# An antibody Fv against a bacterial cytochrome c, mutation by mutation

The starting design was an antibody Fv resting against the helices and an adjoining loop of cytochrome c from Alphaproteobacteria.

Target: MHAHGAGDQTVGIDPADVVIPPLEGAQAYGARVFAAKCVACHGELLTGVEGAGPPLLHDFYVPGHHSDGAIEAAVRRGAQAHHWPFGDMPAVKGLTGADIAAVIGYIRSVQQANGIR

Starting design: VH: DVQLQESGPSLVKPSQTLSLTCSVTGDSITRDLWSWIRKFPGNRLEYMGYVNFFGEINYNPSLKSRISITRDTSKNQYYLDLNSVTTEDTATYYCANVPDFYWGQGTLVTVSA VL: DIVLTQSPATLSVTPGNSVSLSCRASQSISRYLHWYQQKSHESPRLLIKFASTLESGIPSRFSGSGSGTDFTLSINSVETEDFGMYFCQQDYDTPLTFGGGTKLEIK

Modelled complex:
């Protein structure tokens, strides 16, 4: 779910149009971790979940706006709500550093396949 | 809040299997990474292994031939079996939720004839 | 295996003075380095997580710094309750590993 209002812009990708690229190695593992830890709030196709979390296939999350380090920090420590009405993101439990790196690689791979650069 | 409690024997004879139980309250063991760690006399800590949220097991290679970690999600417990123990396995054994930083109180296990 | 090397093995300090403890990793572990205090007969107590984040309830005289391979735990104005063992631990990759520890003792 993204923020809404009279000027609300759903710049995210329609789930029906999402491309999941071929995945190997760490990115395929990242997809498994994402499915287990992230989809409840961000959706199976990274398009967000109304009332729970924002789309990750969104220009707000390109590397120039949110670095890999910023995403990592949000996963480890949580994040305060800034741009979306979903409340704060809680820290995600049970992940090693390599797990988080794999998840980020997966997210970036899907972003790239869907024109989010 | 998550709490972990070790239980099992405090004395084990050489060549036997050391078996410990970790009882977890305050969270489901299917949601996190659950470890066994031991502290030797002389204060060296050794990571032994874990079961993760997928139910997959990772062992310290130095113990791989002797260690087994299992879980019972219905009891919210996970277990350590260490086979063929020697006096060098005398240590305080901890269950721990690492990297999320919850530790049990630890249980001293002495391996002695 | 990622080896964590702590130095010095023993550090003697007079209460009121400040100290720094070193932990060096055999490869980059980013910021996935955590510091624990352990006193006799107690479970390890988390002090600093992710290199520099102070754990809730830990006195502000403790701080951590570093990333990559070189990490430091600092204690400003050591108090008598601070004496004991200090361990670093990494959770960047498996197997998870601990440093050999630094014993902080009264001078």

The structures and binding effects described here were all computed, and none was measured. Binder residues carry H: for the heavy chain or L: for the light chain, and residues without a prefix belong to the target. Numbering runs sequentially along each chain rather than following an antibody scheme.

The heavy chain laid two phenylalanines across the helix spanning Arg32 to Lys37 and brought two aspartates up to the loop at Lys93 and Gly94. The light chain covered Glu72 and Arg76, while its CDR-L3 backbone hydrogen-bonded to Gly97 and Ala98. Each mutant was compared with the reference, the best design up to that point.

## The light chain around Gly97

The first mutant combined H:Asp32Tyr, L:Tyr32Phe and L:Tyr92Arg. In CDR-H1, H:Asp32 had touched Lys93 and bonded to the Gly94 backbone. In CDR-L1, L:Tyr32 had hydrogen-bonded to Glu72 and leaned on Arg76, Gly97 and Ile100, while L:Tyr92 in CDR-L3 had covered Gly97 and bonded to the Ala98 backbone. Predicted affinity was essentially unchanged. Those hydrogen bonds disappeared, but the arginine reached Ala101, H:Phe54 met Tyr29 and L:Asp91 met Thr96, so new packing may have offset the losses.

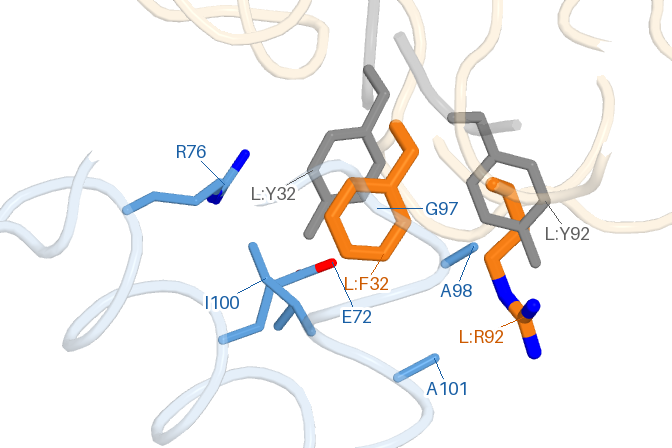
L:Tyr32Phe and L:Tyr92Arg near Glu72, Arg76, Gly97 and Ala101, with old side chains in gray, new ones in orange and target residues in blue. Only one of the repeated predictions is pictured each time, with dashes for its possible hydrogen bonds; the text follows the consensus of the predictions, so the two can differ.

L:Asp91Gln and L:Tyr92Met changed the neighbors whose backbones bonded to Gly97 and Ala98. This mutant underperformed badly in silico. It had no reliable placement on the target, perhaps because two flexible side chains unsettled the closely fitted loop.

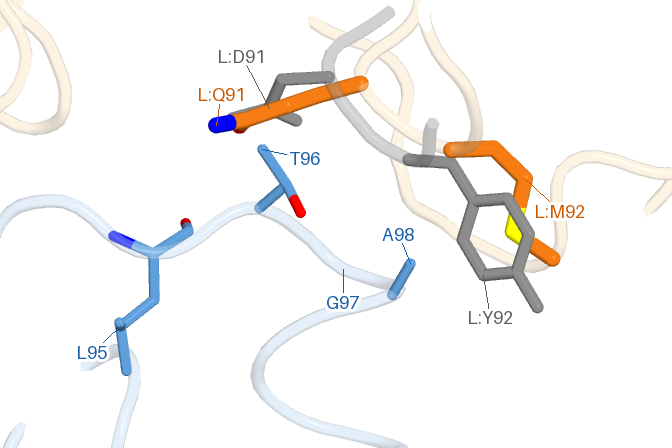
L:Asp91Gln and L:Tyr92Met, overlaid on the reference pose beside Leu95 to Ala98.

L:Tyr32Trp enlarged the ring lying between Glu72, Arg76, Gly97 and Ile100. The mutant performed on a par with the reference. Tryptophan kept a hydrogen bond to Glu72 and extended to Leu95 and Thr96, and L:Asp93 met Ala98, but H:Asp100 lost its bond to Gly94. The site apparently had room for a bigger aromatic without rewarding it.

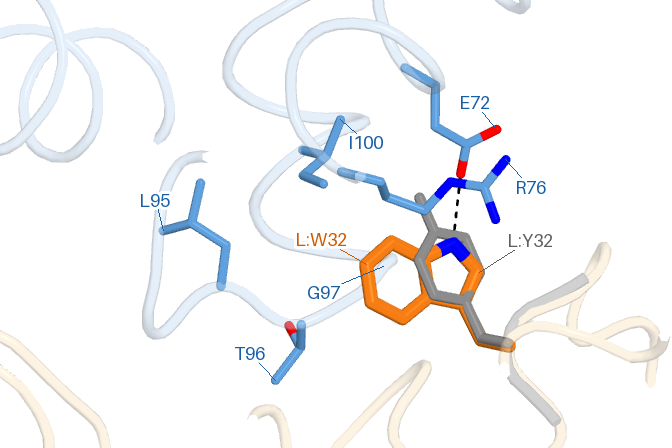
L:Tyr32Trp among Glu72, Arg76, Leu95, Thr96, Gly97 and Ile100.

## The heavy chain at the Lys93 loop and Ala36 helix

H:Leu33Phe enlarged a CDR-H1 residue that grazed Gly94 and Thr96, and H:Asp100Asn neutralized a CDR-H3 residue that touched Lys93 and bonded to the Gly94 backbone. Predicted affinity decreased, and the pose became uncertain. Crowding at the loop or the loss of a negative charge near the lysine could explain it.

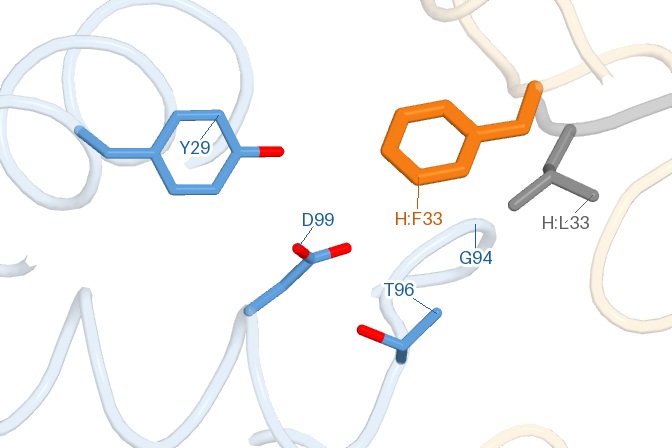
H:Leu33Phe near Tyr29, Gly94, Thr96 and Asp99.

Next came H:Phe54Trp, H:Asp100Tyr and L:Ser30His. H:Phe54, in CDR-H2, had lain across Arg32, Val33 and Ala36, H:Asp100 had held the Lys93 loop, and L:Ser30 had only brushed Glu72. The result was a large drop in predicted affinity. With no dependable pose to inspect, excess bulk from the larger rings remained only a guess.

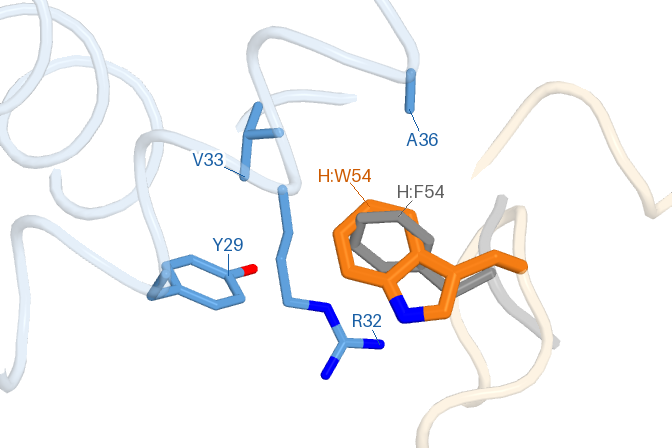
H:Phe54Trp beside Tyr29, Arg32, Val33 and Ala36.

H:Arg31Ser, H:Asp32Gly and H:Phe54Asp replaced a residue with a backbone bond to Lys37, the aspartate at Lys93 and Gly94, and the ring on Val33 and Ala36. This combination underperformed heavily in silico, leaving the binding mode unresolved. A carboxylate would be a poor partner for valine and alanine, and glycine may have loosened CDR-H1.

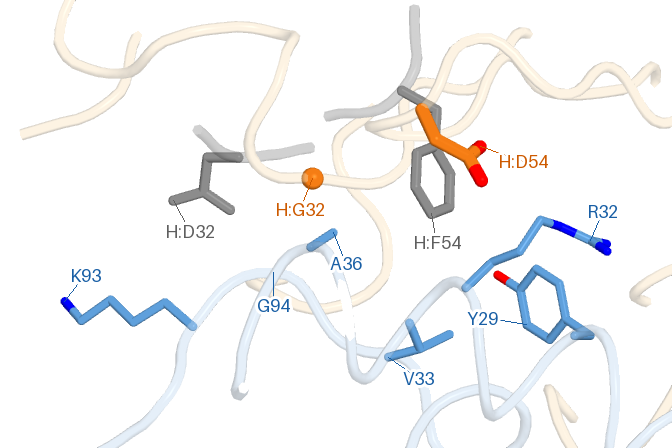
H:Phe54Asp and H:Asp32Gly with Arg32, Val33, Ala36, Lys93 and Gly94.

H:Phe54Trp returned with H:Asp100Leu, altering both the ring on the helix and the aspartate at Lys93 and Gly94. Predicted affinity fell sharply, and no convincing complex emerged. Leucine cannot offer the polar interactions of aspartate, but the tryptophan could equally have been responsible.

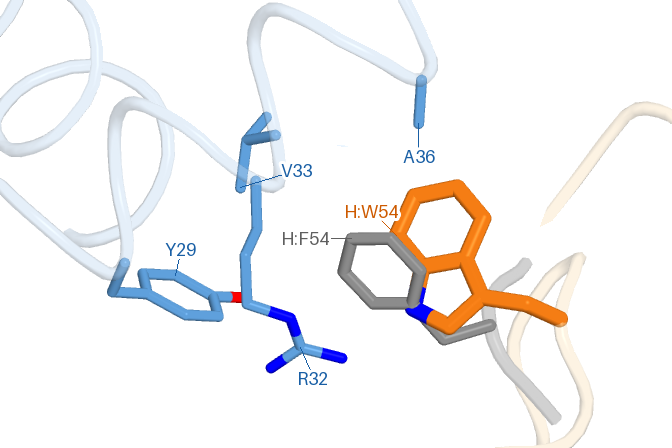
H:Phe54Trp, overlaid on the reference pose at Tyr29, Arg32, Val33 and Ala36.

## Backbone contacts at Gly97, Ala98 and Lys37

L:Tyr92Phe removed the hydroxyl from the residue that covered Gly97 and bonded to Ala98. In silico, it made little difference. Phenylalanine kept both contacts and added a backbone bond to Gly97, suggesting that the hydroxyl was dispensable.

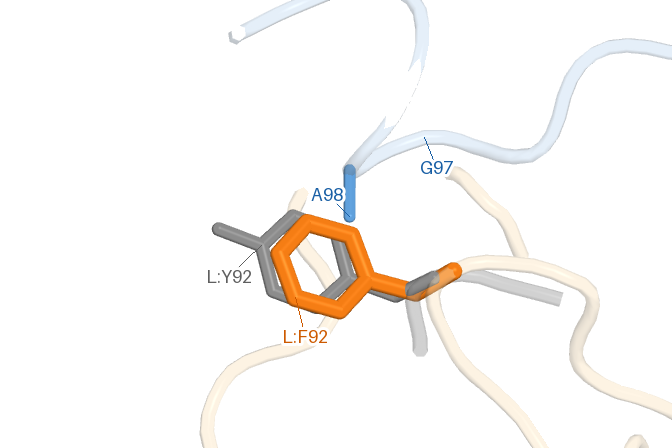
L:Tyr92Phe next to Gly97 and Ala98.

H:Arg31Lys exchanged one positive side chain for another at the CDR-H1 position bonded to Lys37. Predicted affinity held steady. The bond survived, as might be expected for one made through the binder's backbone.

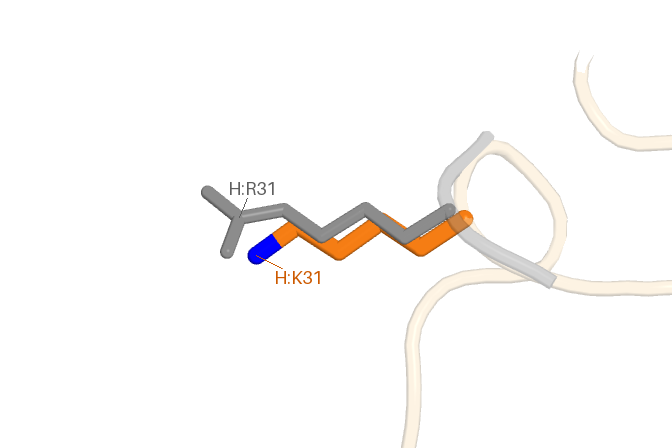
A close-up of H:Arg31Lys.

L:Asp91Ser shortened and neutralized a CDR-L3 residue whose backbone bonded to Gly97. The mutant outperformed the reference in silico and took its place. Serine kept that bond, while L:Tyr92 gained its own backbone bond to Gly97, and both it and L:Asp93 settled against Ala98. A small, uncharged side chain probably let the loop sit more snugly.

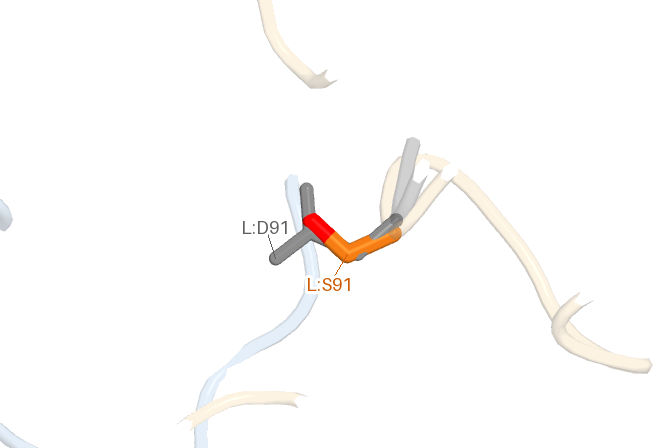
A close-up of L:Asp91Ser.

## CDR-H3 and the flanking loops

L:Ser91Asp restored the aspartate at the Gly97 backbone contact, alongside H:Val98Leu and L:Pro95Gln at positions with no lasting target contact. Predicted affinity went down. Position 91 still bonded to Gly97 and the other two stayed clear of the target, but the L:Tyr92 bond to Gly97 and the L:Asp93 contact with Ala98 vanished. That fit a preference for serine, though the other mutations may have contributed.

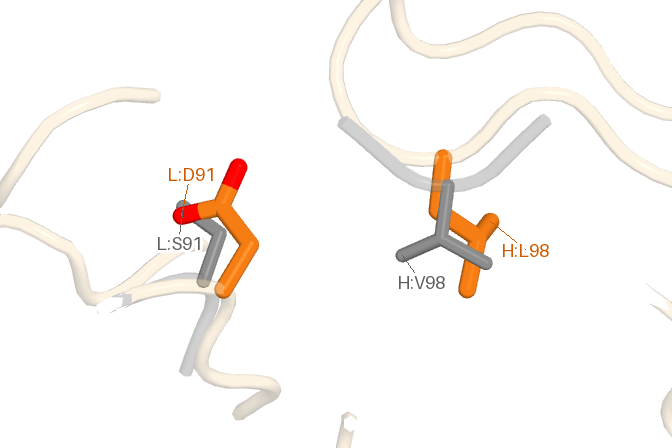
A close-up of L:Ser91Asp and H:Val98Leu.

H:Pro99Leu replaced a CDR-H3 proline resting on Gly94, and L:Arg31Tyr removed a CDR-L1 positive charge close to the similarly charged Arg76. The pair underperformed in silico. The binder shifted, putting the leucine on Arg32 and Val33 and the tyrosine on Ala40, and hydrogen bonds to Lys37, Gly94 and Glu72 broke. Any relief from charge repulsion was apparently outweighed by the move.

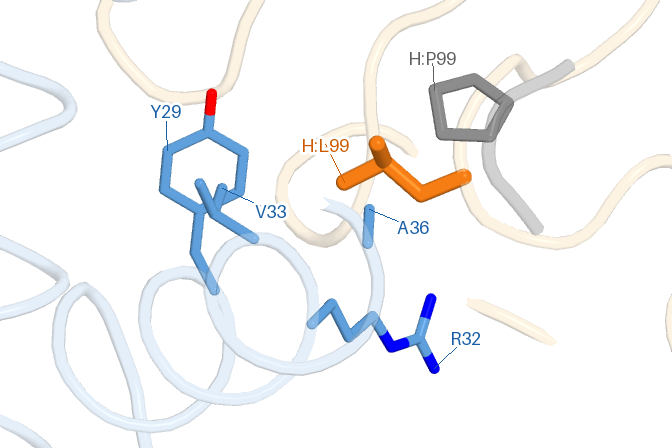
H:Pro99Leu near Tyr29, Arg32, Val33 and Ala36, with the reference binder overlaid on the new pose.

H:Leu33Ser and L:Thr94Arg changed residues in glancing contact with Gly94 and Thr96, respectively. Predicted affinity increased, and both were carried into the new reference. The serine fitted against Gly94 and hydrogen-bonded to its backbone, while H:Asp100 let go of Lys93 and Gly94. L:Arg31 moved against Arg76, but the new arginine in CDR-L3 found no steady partner. A small hydroxyl-bearing residue plausibly suited the exposed backbone at a glycine, although neither mutation was tested alone.

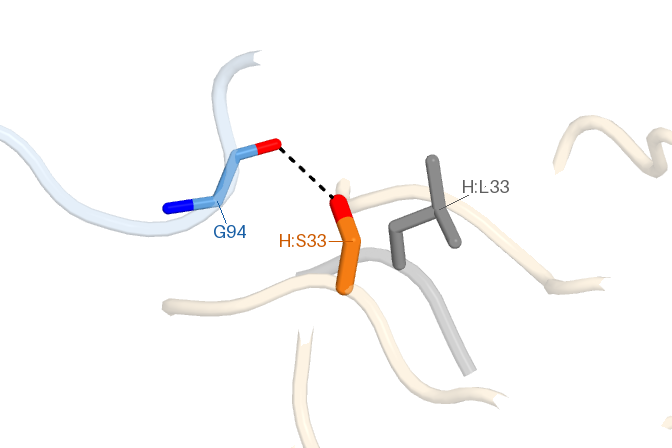
H:Leu33Ser beside Gly94.

## CDR-L1 at Glu72 and Arg76

L:Arg31Asn, L:Tyr32Leu and L:Asp93Gly replaced the arginine against Arg76, the tyrosine bonded to Glu72 and the aspartate touching Ala98. The mutant underperformed by a wide margin in silico. Asparagine only skimmed Glu72 and Arg76, leucine retained just Gly97, and glycine had no stable contact. The L:Tyr92 bond to Gly97 and the H:Phe54 contact with Tyr29 also went. The smaller side chains seemed unable to cover this surface.

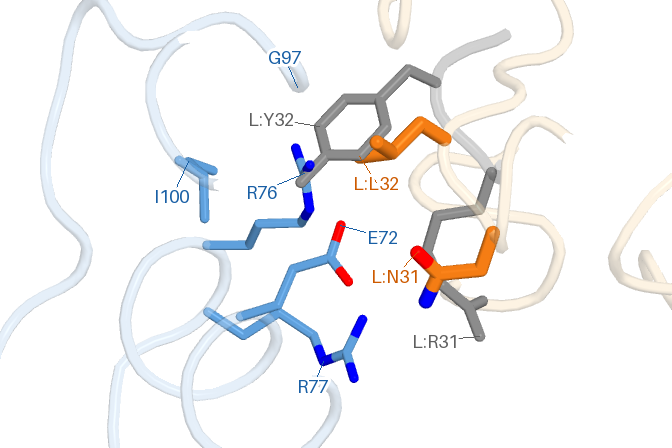
L:Tyr32Leu and L:Arg31Asn facing Glu72, Arg76, Gly97 and Ile100.

H:Phe53Lys changed a CDR-H2 ring nestled among Val33, Ala36, Lys37, Gly94 and Leu95. It came with L:Arg31Glu and L:Tyr32Asn, at the residues facing Arg76 and Glu72. Predicted affinity decreased steeply, and the Fv could not be placed with confidence. Glutamate might have complemented Arg76, but two broad rings were gone, and lysine was probably ill suited to a largely nonpolar patch bordered by Lys37.

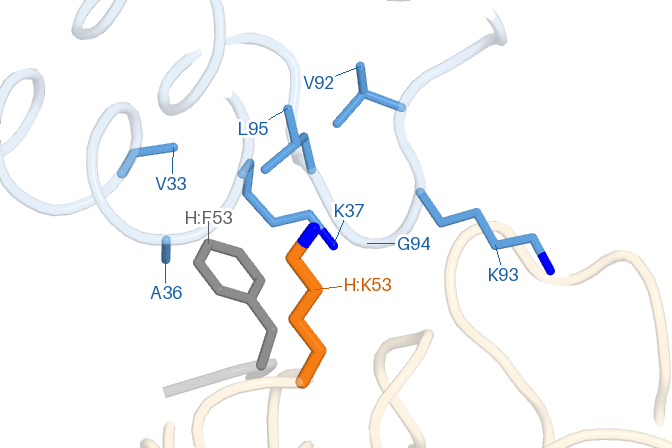
H:Phe53Lys, overlaid on the reference pose among Val33, Ala36, Lys37, Gly94 and Leu95.

## Tyr29 and the stretch from Lys93 to Gly97

H:Glu56Phe replaced a CDR-H2 glutamate salt-bridged to Arg32, while H:Pro99Ile and L:Leu96Phe changed residues that lightly touched Leu95 and Thr96, respectively. Together they outperformed the reference in silico, and all three were kept. H:Phe56 lay against Tyr29, H:Ile99 against Gly94 and Leu95, and L:Phe96 against Thr96. H:Asn52 gained a hydrogen bond to Tyr29 and H:Asp100 recovered its loop contacts, while L:Arg31 left Arg76. Fuller nonpolar packing likely outweighed the salt bridge, though the credit could not be divided.

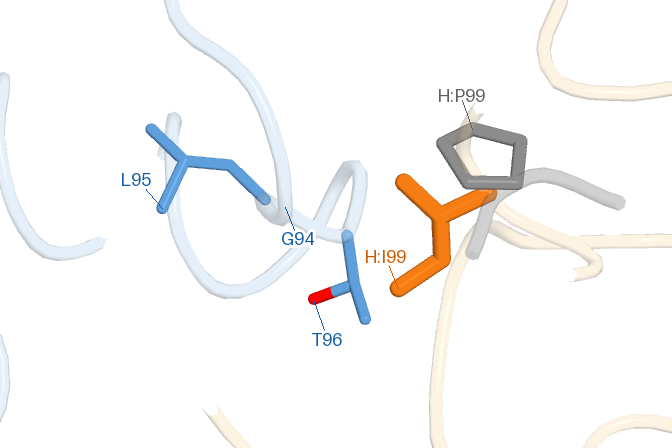
H:Pro99Ile against Gly94, Leu95 and Thr96.

H:Asp32Asn and H:Asp100Tyr replaced both aspartates that touched Lys93 and bonded to the Gly94 backbone. Predicted affinity suffered a large decrease, and no trustworthy pose remained. Removing both negative charges beside the lysine was a plausible cause, as was the bulk of tyrosine.

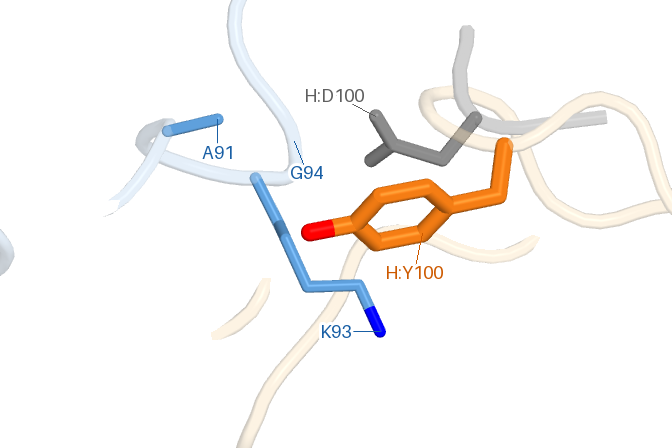
H:Asp100Tyr, overlaid on the reference pose near Ala91, Lys93 and Gly94.

L:Tyr32His shrank the ring touching Glu72, Arg76 and Gly97, and L:Phe96Thr removed the ring on Thr96. This mutant underperformed in silico. Histidine kept the Glu72 hydrogen bond and the Gly97 contact but no longer reached Arg76, and threonine lost hold of the target. H:Ser33 also lost its packing on Gly94, and L:Arg94 lost a hydrogen bond it had by then formed with Tyr29. Preserving the Glu72 bond apparently could not make up for reduced packing.

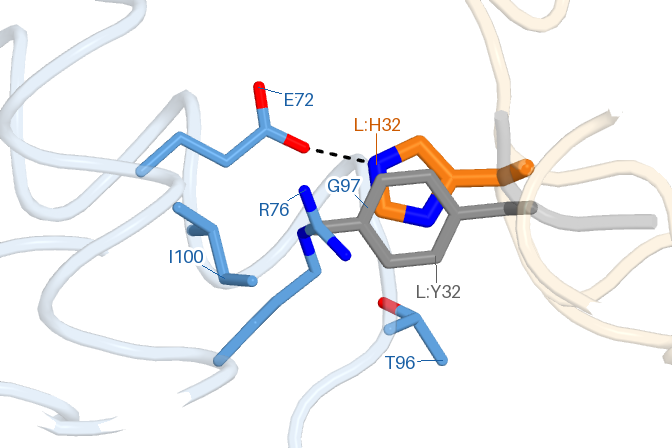
L:Tyr32His among Glu72, Arg76, Thr96, Gly97 and Ile100.

## The whole interface

The best design carried H:Leu33Ser, H:Glu56Phe, H:Pro99Ile, L:Asp91Ser, L:Thr94Arg and L:Leu96Phe. It far outperformed the starting design in silico, with a confidently predicted interface.

Final design: VH: DVQLQESGPSLVKPSQTLSLTCSVTGDSITRDSWSWIRKFPGNRLEYMGYVNFFGFINYNPSLKSRISITRDTSKNQYYLDLNSVTTEDTATYYCANVIDFYWGQGTLVTVSA VL: DIVLTQSPATLSVTPGNSVSLSCRASQSISRYLHWYQQKSHESPRLLIKFASTLESGIPSRFSGSGSGTDFTLSINSVETEDFGMYFCQQSYDRPFTFGGGTKLEIK

In this complex, L:Arg94 formed a salt bridge with Asp99 as well as its bond to Tyr29. Lys93 gained a salt bridge from H:Asp27 and a hydrogen bond from H:Tyr102.

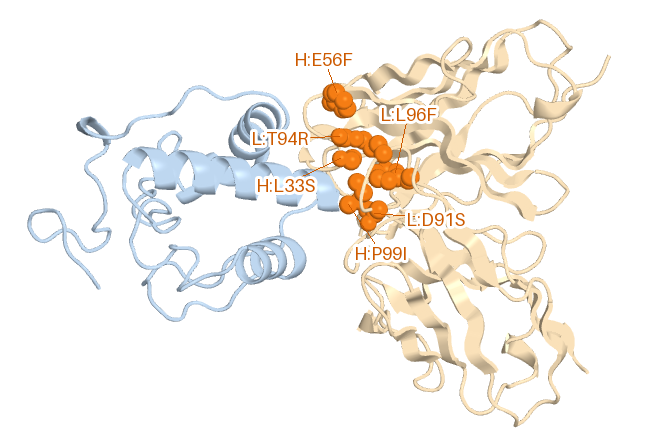
The final complex, with the target in pale blue, the binder in pale orange and side chains that differ from the start as orange spheres.

## What the target wanted

The predictions favored aromatic cover for the helix from Tyr29 to Lys37, supplied by phenylalanines at H:53, H:54 and H:56. Along the loop, they favored acidic residues at H:32 and H:100 near Lys93, a small hydrogen-bonding serine at H:33, and nonpolar packing from isoleucine at H:99 and phenylalanine at L:96. Arginine at L:94 complemented Asp99. Most of these preferences were inferred from combined mutations.

The clearest single lesson was serine over aspartate at L:91, where CDR-L3 met the Gly97 and Ala98 backbone. A large aromatic suited L:32, with tyrosine and tryptophan performing alike, and either tyrosine or phenylalanine served at L:92.

The combinations to avoid, by these predictions, put charge at H:53 or H:54, tryptophan at H:54, bulk at H:33, or leucine, asparagine or histidine at L:32. Every mutant that replaced H:Asp100 also underperformed, although that residue was never changed alone.